Side-chain swaps in a minibinder against a Hahella DUF2195 protein

The target is a DUF2195 domain-containing protein from Hahella.

Target sequence: MSMVAVGACQANGSRADLAIERFQFSNKLDACMELKPAQLQVAGDHISLLADVSYHDSIGSCTCMSALINYQVVDEFQVDGVKVENELMRAFKNTALNQGKYLSFIVSTEPDYEFKGRVSLRVSCRPAL

Starting binder sequence: DELERVAVEVLEALGADTEVIWNPPPRRDDDRLYLAYGPDGRRMREITVAELRALAERVRRAQ

A model of the two together, with the target as the first chain:
């Protein structure tokens, strides 16, 4: 182990598997908003992804019947050439689509989870009941 | 899914910055899931399916 390995400048406060480029959105709400991964945060009991949000000209084009969105988080990697999709969680989120520049997504309910591959956040509307 | 409907009902009553999270999808009333709330979802509490259903019942009665 080298003391100047890739994580030397933040060796104890930053994990190499928490690289932001690992995370991507599969966003079905692209008629009303764009989502871009911005920052990972590790809390004591979960890991969150903070995303930059850009709303289109009319927020009314978000066709969700309520302010609720559905998202799924999947760690996609290969084991011996076989694709594995490890579903980490599903969530229903009440966003209220306030005018903030960020939305927070929980990507793991385990703060020590080690991400293995490309992490997809699959985002869609929940229809009203 | 009936459980999804229950979750949506609770979240609509709780308002913005709330979410229900599961991994894996729960199947029984004593299975666990998470309710996150507060600014940026900073508070996260593990609850059972039974507790989520009870919250939905309370929400319906309050309406």

All structures and binding outcomes here are computed predictions, and none was measured in an assay.

What do the binder swaps T18V and N23P do? Both sit in loops, where Thr18 bonds backbone to backbone with target Asn94, and Asn23 touches target Leu88 and Met89 and hydrogen-bonds to the leucine's backbone. Predicted binding is greatly reduced. Val18 keeps its bond, but Pro23 loses contact, probably in part because proline has no hydrogen-bond donor. The starting design remains the template, the best design so far.

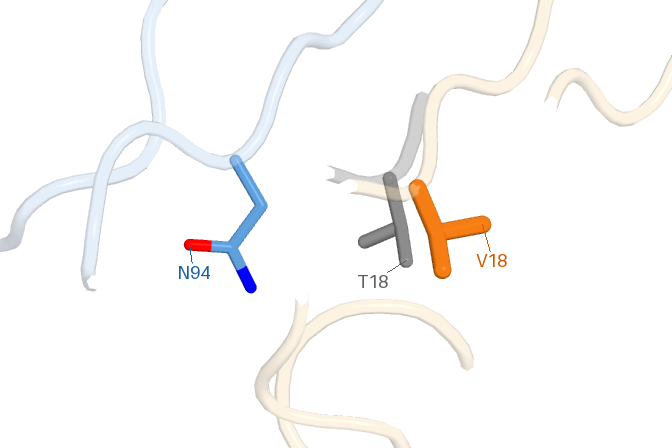
T18V beside target Asn94, with the old side chain gray, the new one orange and the target blue. Only one of the repeated predictions is pictured each time, with dashes for its possible hydrogen bonds; the text goes by what most predictions agree on, which may be fewer bonds.

How about A16V with E19F? Loop residue Ala16 grazes the target, while Glu19, on the first strand, hydrogen-bonds to target Tyr71 and forms a salt bridge with target Lys93. This pair sharply reduces predicted binding. Phe19 meets target Phe92 instead, and losing both polar links may be costly.

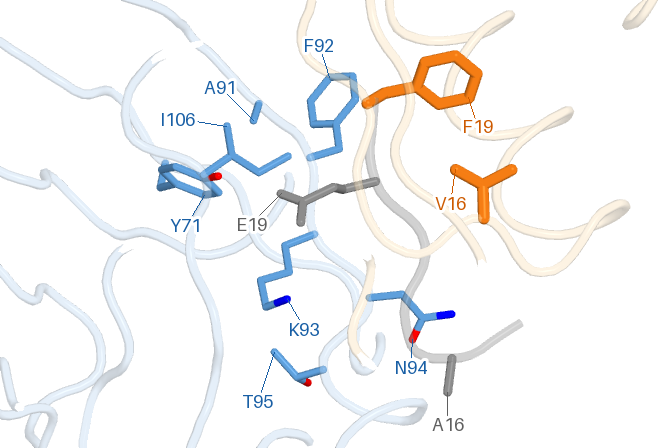
E19F and A16V with target Tyr71, Phe92 and Lys93.

What if E19Q removes that same glutamate's charge, while I21A shortens a strand residue lying against target Met89, Ala91 and Ile106? Predicted binding is improved, and this candidate becomes the template. Gln19 keeps the bond to target Tyr71 and trades the salt bridge for a hydrogen bond to the backbone of target Ser104. Ala21 still reaches target Met89 and Ala91. A smaller side chain may help the strand settle, though either swap could be responsible.

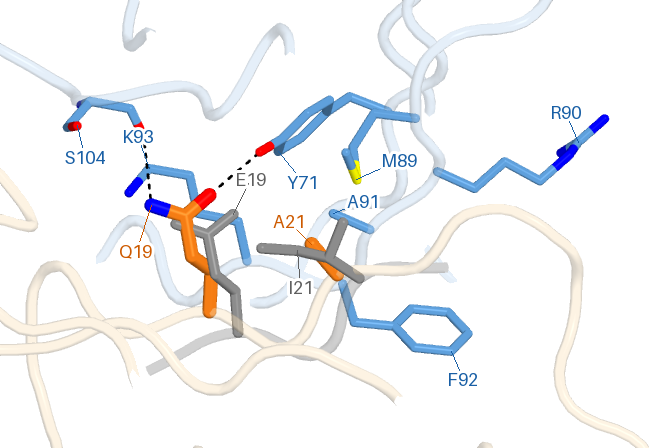
E19Q and I21A with target Tyr71, Met89, Ala91 and Ser104.

Where do Q19F, A21I and Y34R lead? They replace the two residues just installed, plus Tyr34, which rests on target Thr109 from the second strand. Predicted binding is greatly reduced. Arg34 adds hydrogen bonds to target Thr109, but Phe19 cannot make glutamine's side-chain bonds, and Ile21 may crowd the strand.

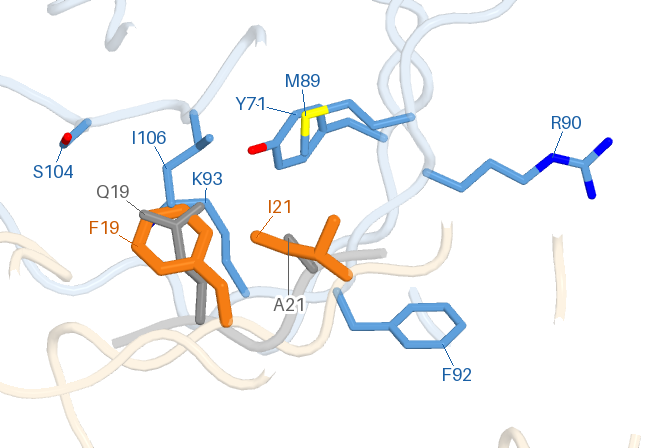
Q19F and A21I with target Tyr71, Met89 and Ile106.

What comes of D17E, A21S and N23E? Loop residue Asp17 only brushes the target, Ala21 meets target Met89 and Ala91, and Asn23 bonds to the backbone of target Glu87 and Leu88. The result is a large reduction in predicted binding. The binder shifts, and Glu23 bonds to target Thr109 close to target Glu110, where like charges probably repel.

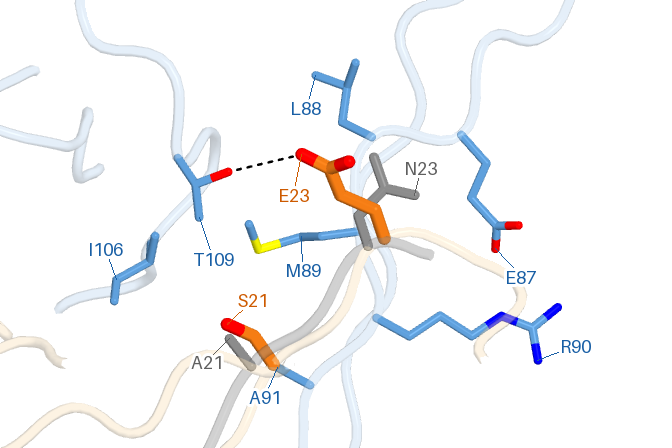
A21S and N23E with target Leu88, Met89 and Thr109.

How does D17E fare alongside Q19E, M44I and R58E? Gln19 bonds to target Tyr71 and Ser104, Met44 on the third strand touches target His46 and Thr109, and Arg58 on the second helix has no lasting contact. Predicted binding is reduced. Glu19 regains the salt bridge but loses target Ser104, Ile44 reaches target Ile106, and binder Glu4 leaves target Arg126. Glutamine may suit position 19 better, though nothing here isolates it.

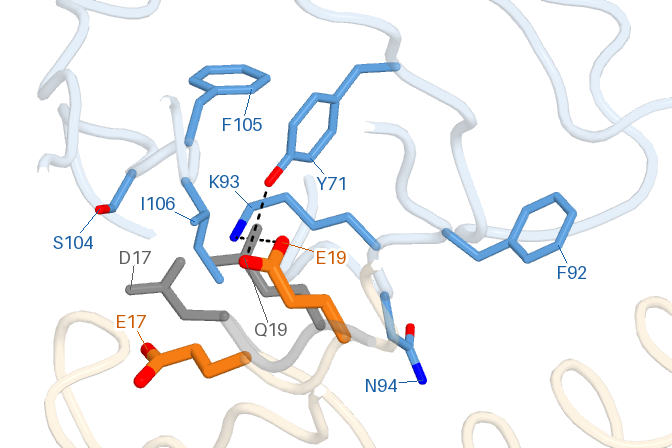
Q19E and D17E with target Tyr71, Lys93 and Asn94.

What happens when W22S and N23F move an aromatic ring one place along? Trp22 ends the first strand across target Arg90, Ala91 and Phe92, and Asn23 bonds to the nearby target backbone. The move reduces predicted binding. Ser22 keeps only its backbone bond to target Arg90. Phe23 lies against target Glu87 through Met89, apparently too little to replace the lost packing and hydrogen bonds.

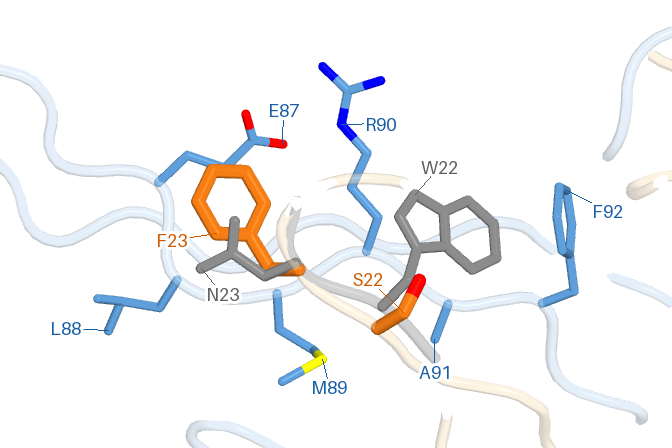
N23F and W22S with target Leu88, Arg90 and Phe92.

And A7G, A16L, D17L and N23W together? Ala7 on the first helix touches target Phe92, Ala16 touches target Ala96, Asp17 is peripheral, and Asn23 holds the target backbone. Predicted binding is strongly reduced. Gly7 and Leu17 have no stable contact, Leu16 has little, and Trp23 bonds to target Glu87 but no longer to target Leu88. Glycine may also loosen the helix.

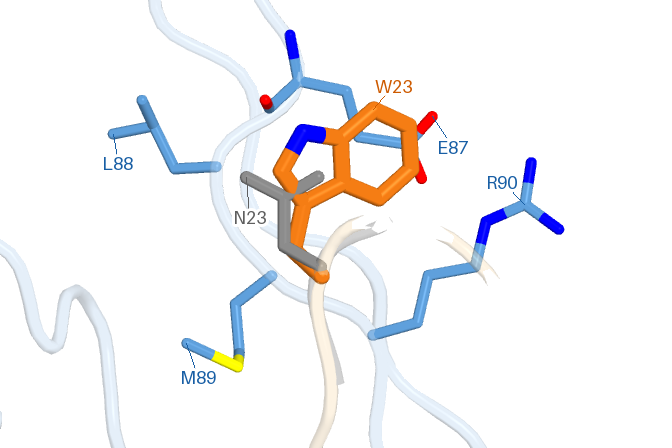
N23W with target Glu87, Leu88 and Arg90.

What about D17T and Q19F, replacing the lightly engaged aspartate and the glutamine bonded to target Tyr71 and Ser104? Predicted binding is greatly reduced, and the binder cannot be placed reliably. That leaves no contacts to interpret, although every candidate with Phe19 has fared poorly.

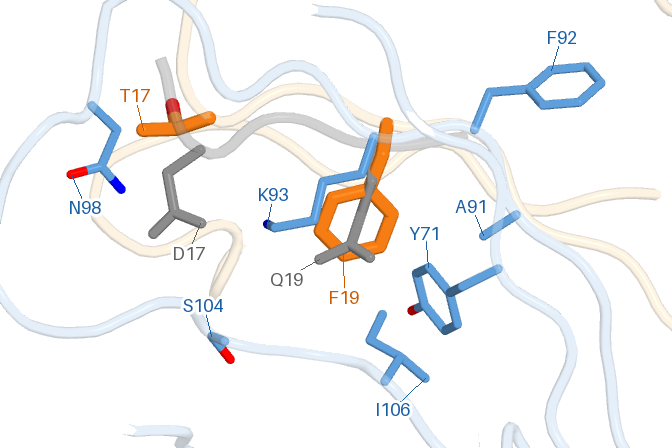
Q19F and D17T with target Tyr71, Lys93 and Ser104.

How do R5K, G15Q, Y34Q and D40A play out? Helix residue Arg5 has no steady partner, and Tyr34 touches target Thr109. In the loops, the backbones of Gly15 and Asp40 bond to target Asn94 and Ser104 respectively. This set reduces predicted binding. Gln34 and Ala40 preserve the old contacts, but Gln15 loses its bond, perhaps because that loop needs glycine's backbone freedom.

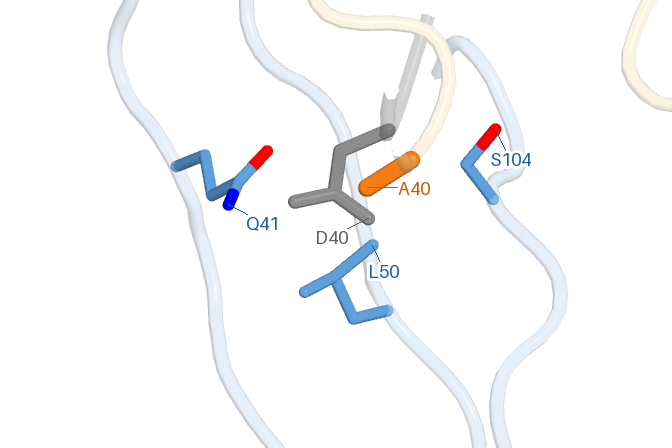
D40A with target Gln41, Leu50 and Ser104.

What is the effect of E12W, G15I and M44H? Helix residue Glu12 skims target Leu68, Gly15 bonds to target Asn94, and Met44 touches target His46 and Thr109. Predicted binding is reduced. Trp12 gains packing against target Ser66 and Leu68, but Ile15 disengages and His44 retains only target His46, losses that plausibly outweigh the gain.

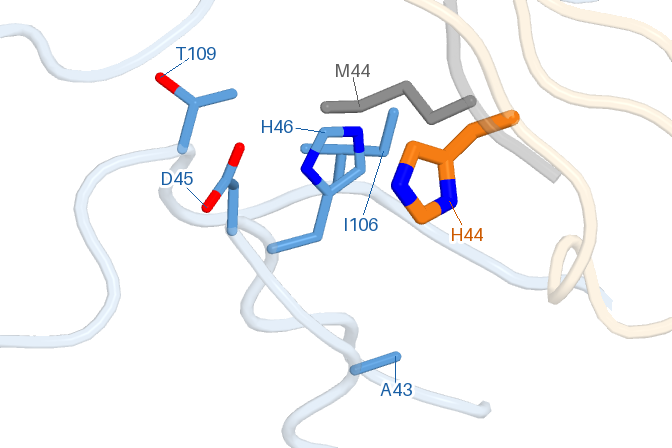
M44H with target His46, Ile106 and Thr109.

What follows from D17E, A21D, D40G and E46P? Asp17 and third-strand Glu46 have little or no target contact, Ala21 faces target Met89 and Ala91, and Asp40 meets target Leu50 and Ser104. Predicted binding is severely reduced, with no dependable model of the complex. A charge in a nonpolar patch and a proline in a strand are both possible causes.

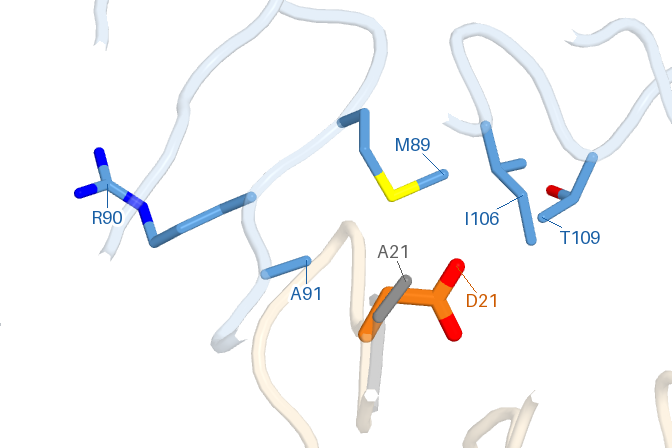
A21D with target Met89, Ala91 and Ile106.

How do the loops respond to G15L, D40Q and G41L? Gly15 and Asp40 make their backbone bonds to target Asn94 and Ser104, while Gly41 grazes target His46 and Ser104. Predicted binding is greatly reduced. The binder's placement is too uncertain to show why, but replacing glycines with leucines could strain both loops.

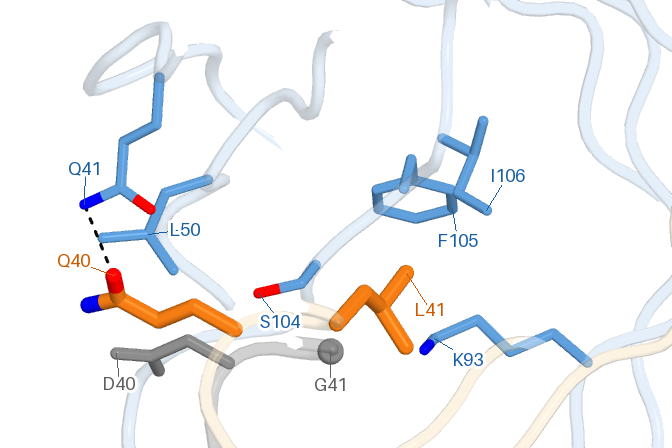
D40Q and G41L with target Leu50, Ser104 and Ile106.

What if D17T, at the interface's edge, joins M44S, which shrinks the side chain against target His46 and Thr109? The pair reduces predicted binding. The binder shifts, Thr17 finds no lasting partner, and Ser44 hardly reaches target His46, suggesting that position 44 needs more nonpolar bulk.

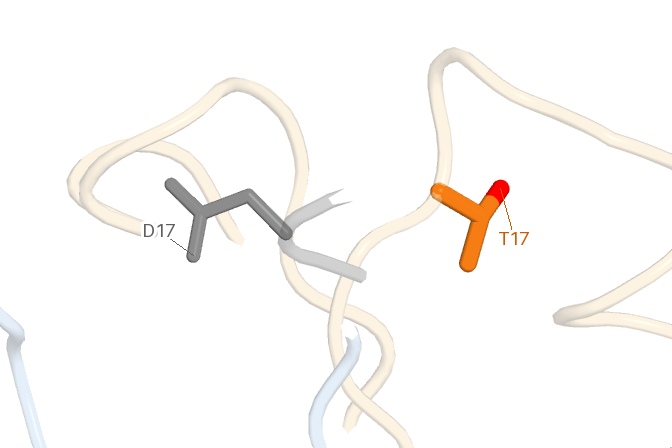
D17T, with the old binder laid onto the new pose and no target residue near enough to draw.

Where do E4Q, T18R, N23Q and D40E leave things? Helix residue Glu4 touches target Phe92 and pairs with target Arg126. Thr18 bonds to target Asn94, Asn23 to target Glu87 and Leu88, and Asp40 to target Ser104. Predicted binding is reduced. Of these polar links, only Arg18's backbone bond survives. The longer side chains at 23 and 40 may fit less well despite their similar chemistry.

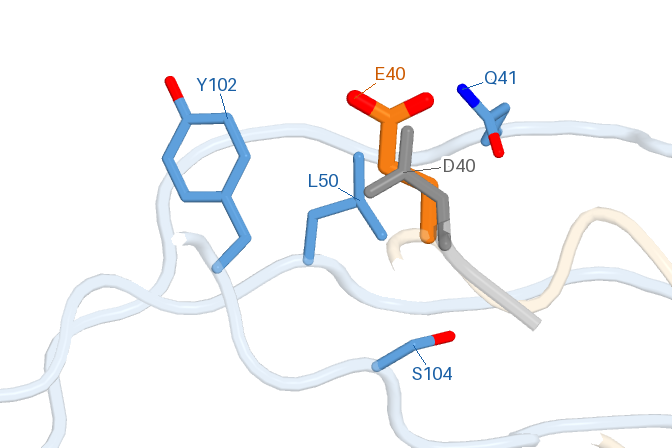
D40E with target Leu50, Tyr102 and Ser104.

How about E4I, T18A, V20I and M44I? Glu4 meets target Phe92 and Arg126, Thr18 and strand residue Val20 pair with the backbone of target Asn94 and Phe92, and Met44 touches target His46 and Thr109. Predicted binding is improved, and all four swaps enter the template. The backbone bonds persist, Ile4 sits against target Phe92 and Leu129, and Ile44 against target His46 and Ile106. Better nonpolar packing is a plausible reason, but M44I also appeared in a losing candidate, and no swap earns the credit alone.

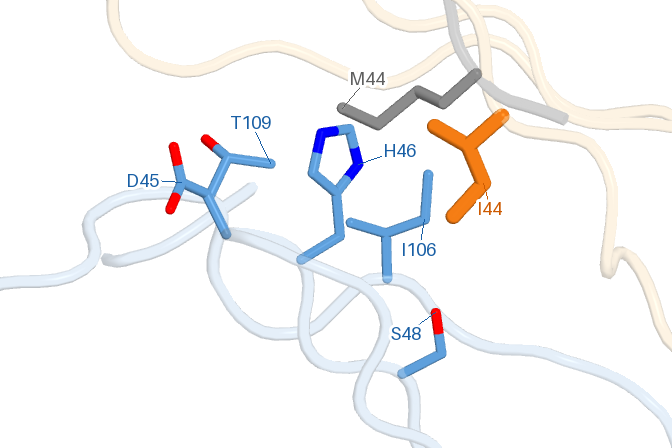
M44I with target His46, Ile106 and Thr109.

What do D1S, I4E and V6L do at the binder's N-terminus? Asp1 and Val6 have no stable target contact, while Ile4 touches target Phe92 and Leu129. They improve predicted binding, making this candidate the template. Glu4 keeps isoleucine's partners, and binder Val8 now reaches both too. The helix may be better seated, although contacts at the swapped positions do not explain the gain.

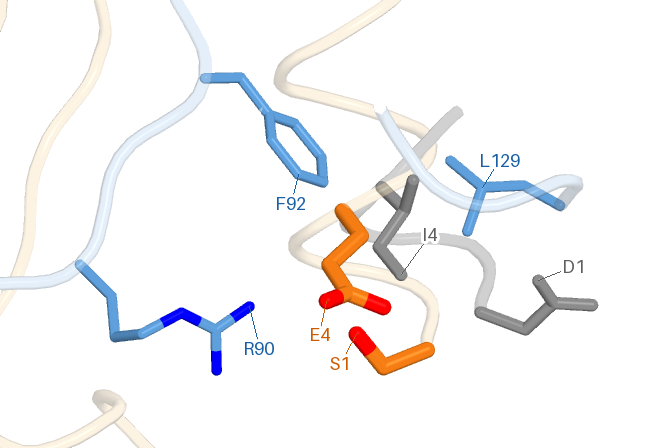
I4E and D1S with target Arg90, Phe92 and Leu129.

And E12N, A16S, A21I and D40E? Glu12 now touches target Leu68 and pairs with target Arg126, Ala16 lies along target Ala96 to Asn98, Ala21 faces target Met89 and Ala91, and Asp40 bonds to the backbone of target Lys101 and Tyr102. Predicted binding is sharply reduced, so the template stays. Ile21 adds target Ile106, but Asn12 disengages, Ser16 makes only glancing contact, and Glu40 keeps just its backbone bond to target Ser104. These losses probably add up.

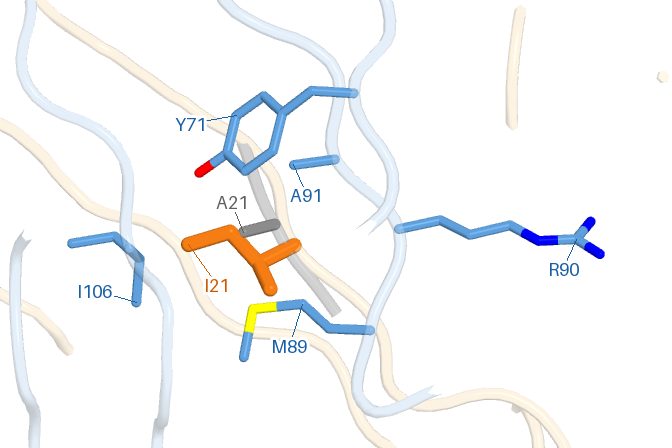
A21I with target Met89, Ala91 and Ile106.

The best design overall carries D1S, V6L, T18A, E19Q, V20I, I21A and M44I, and its predicted binding is greatly improved over the start, with a confidently modelled interface.

Final binder sequence: SELERLAVEVLEALGADAQIAWNPPPRRDDDRLYLAYGPDGRRIREITVAELRALAERVRRAQ

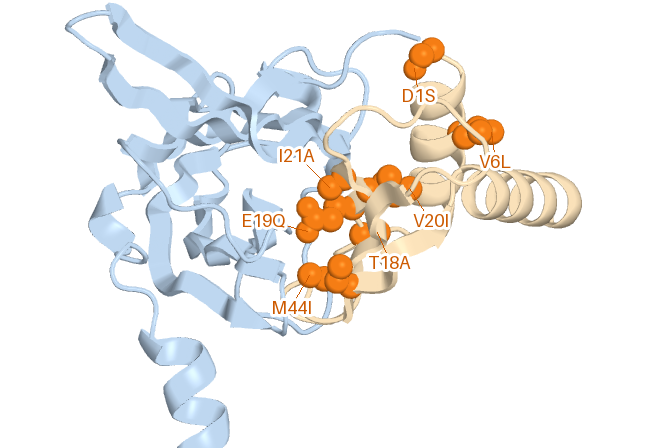
The final complex, with the target pale blue, the binder pale orange and side chains that differ from the start as orange spheres.

The predictions favor a binder whose residues 18, 20 and 22 pair backbone to backbone with target Asn94, Phe92 and Arg90. Along that stretch they prefer a hydrogen-bonding glutamine at 19, a small alanine at 21, a broad tryptophan at 22 and a short amide, asparagine, at 23. Around it, the binder's nonpolar Val8 and Leu11 cover target Leu68 and Phe92, Ile44 meets target His46 and Ile106, and Glu12 pairs with target Arg126. Tyr34 bonds to target Thr109, and compact Gly15, Ala16 and Asp40 suit the binder's loops.

The predictions disfavor phenylalanine at 19, larger or polar residues at 21, polar residues at 44, glutamate at 40, and replacing Gly15 or Asn23. Because the swaps always came in groups, each of these preferences is an inference.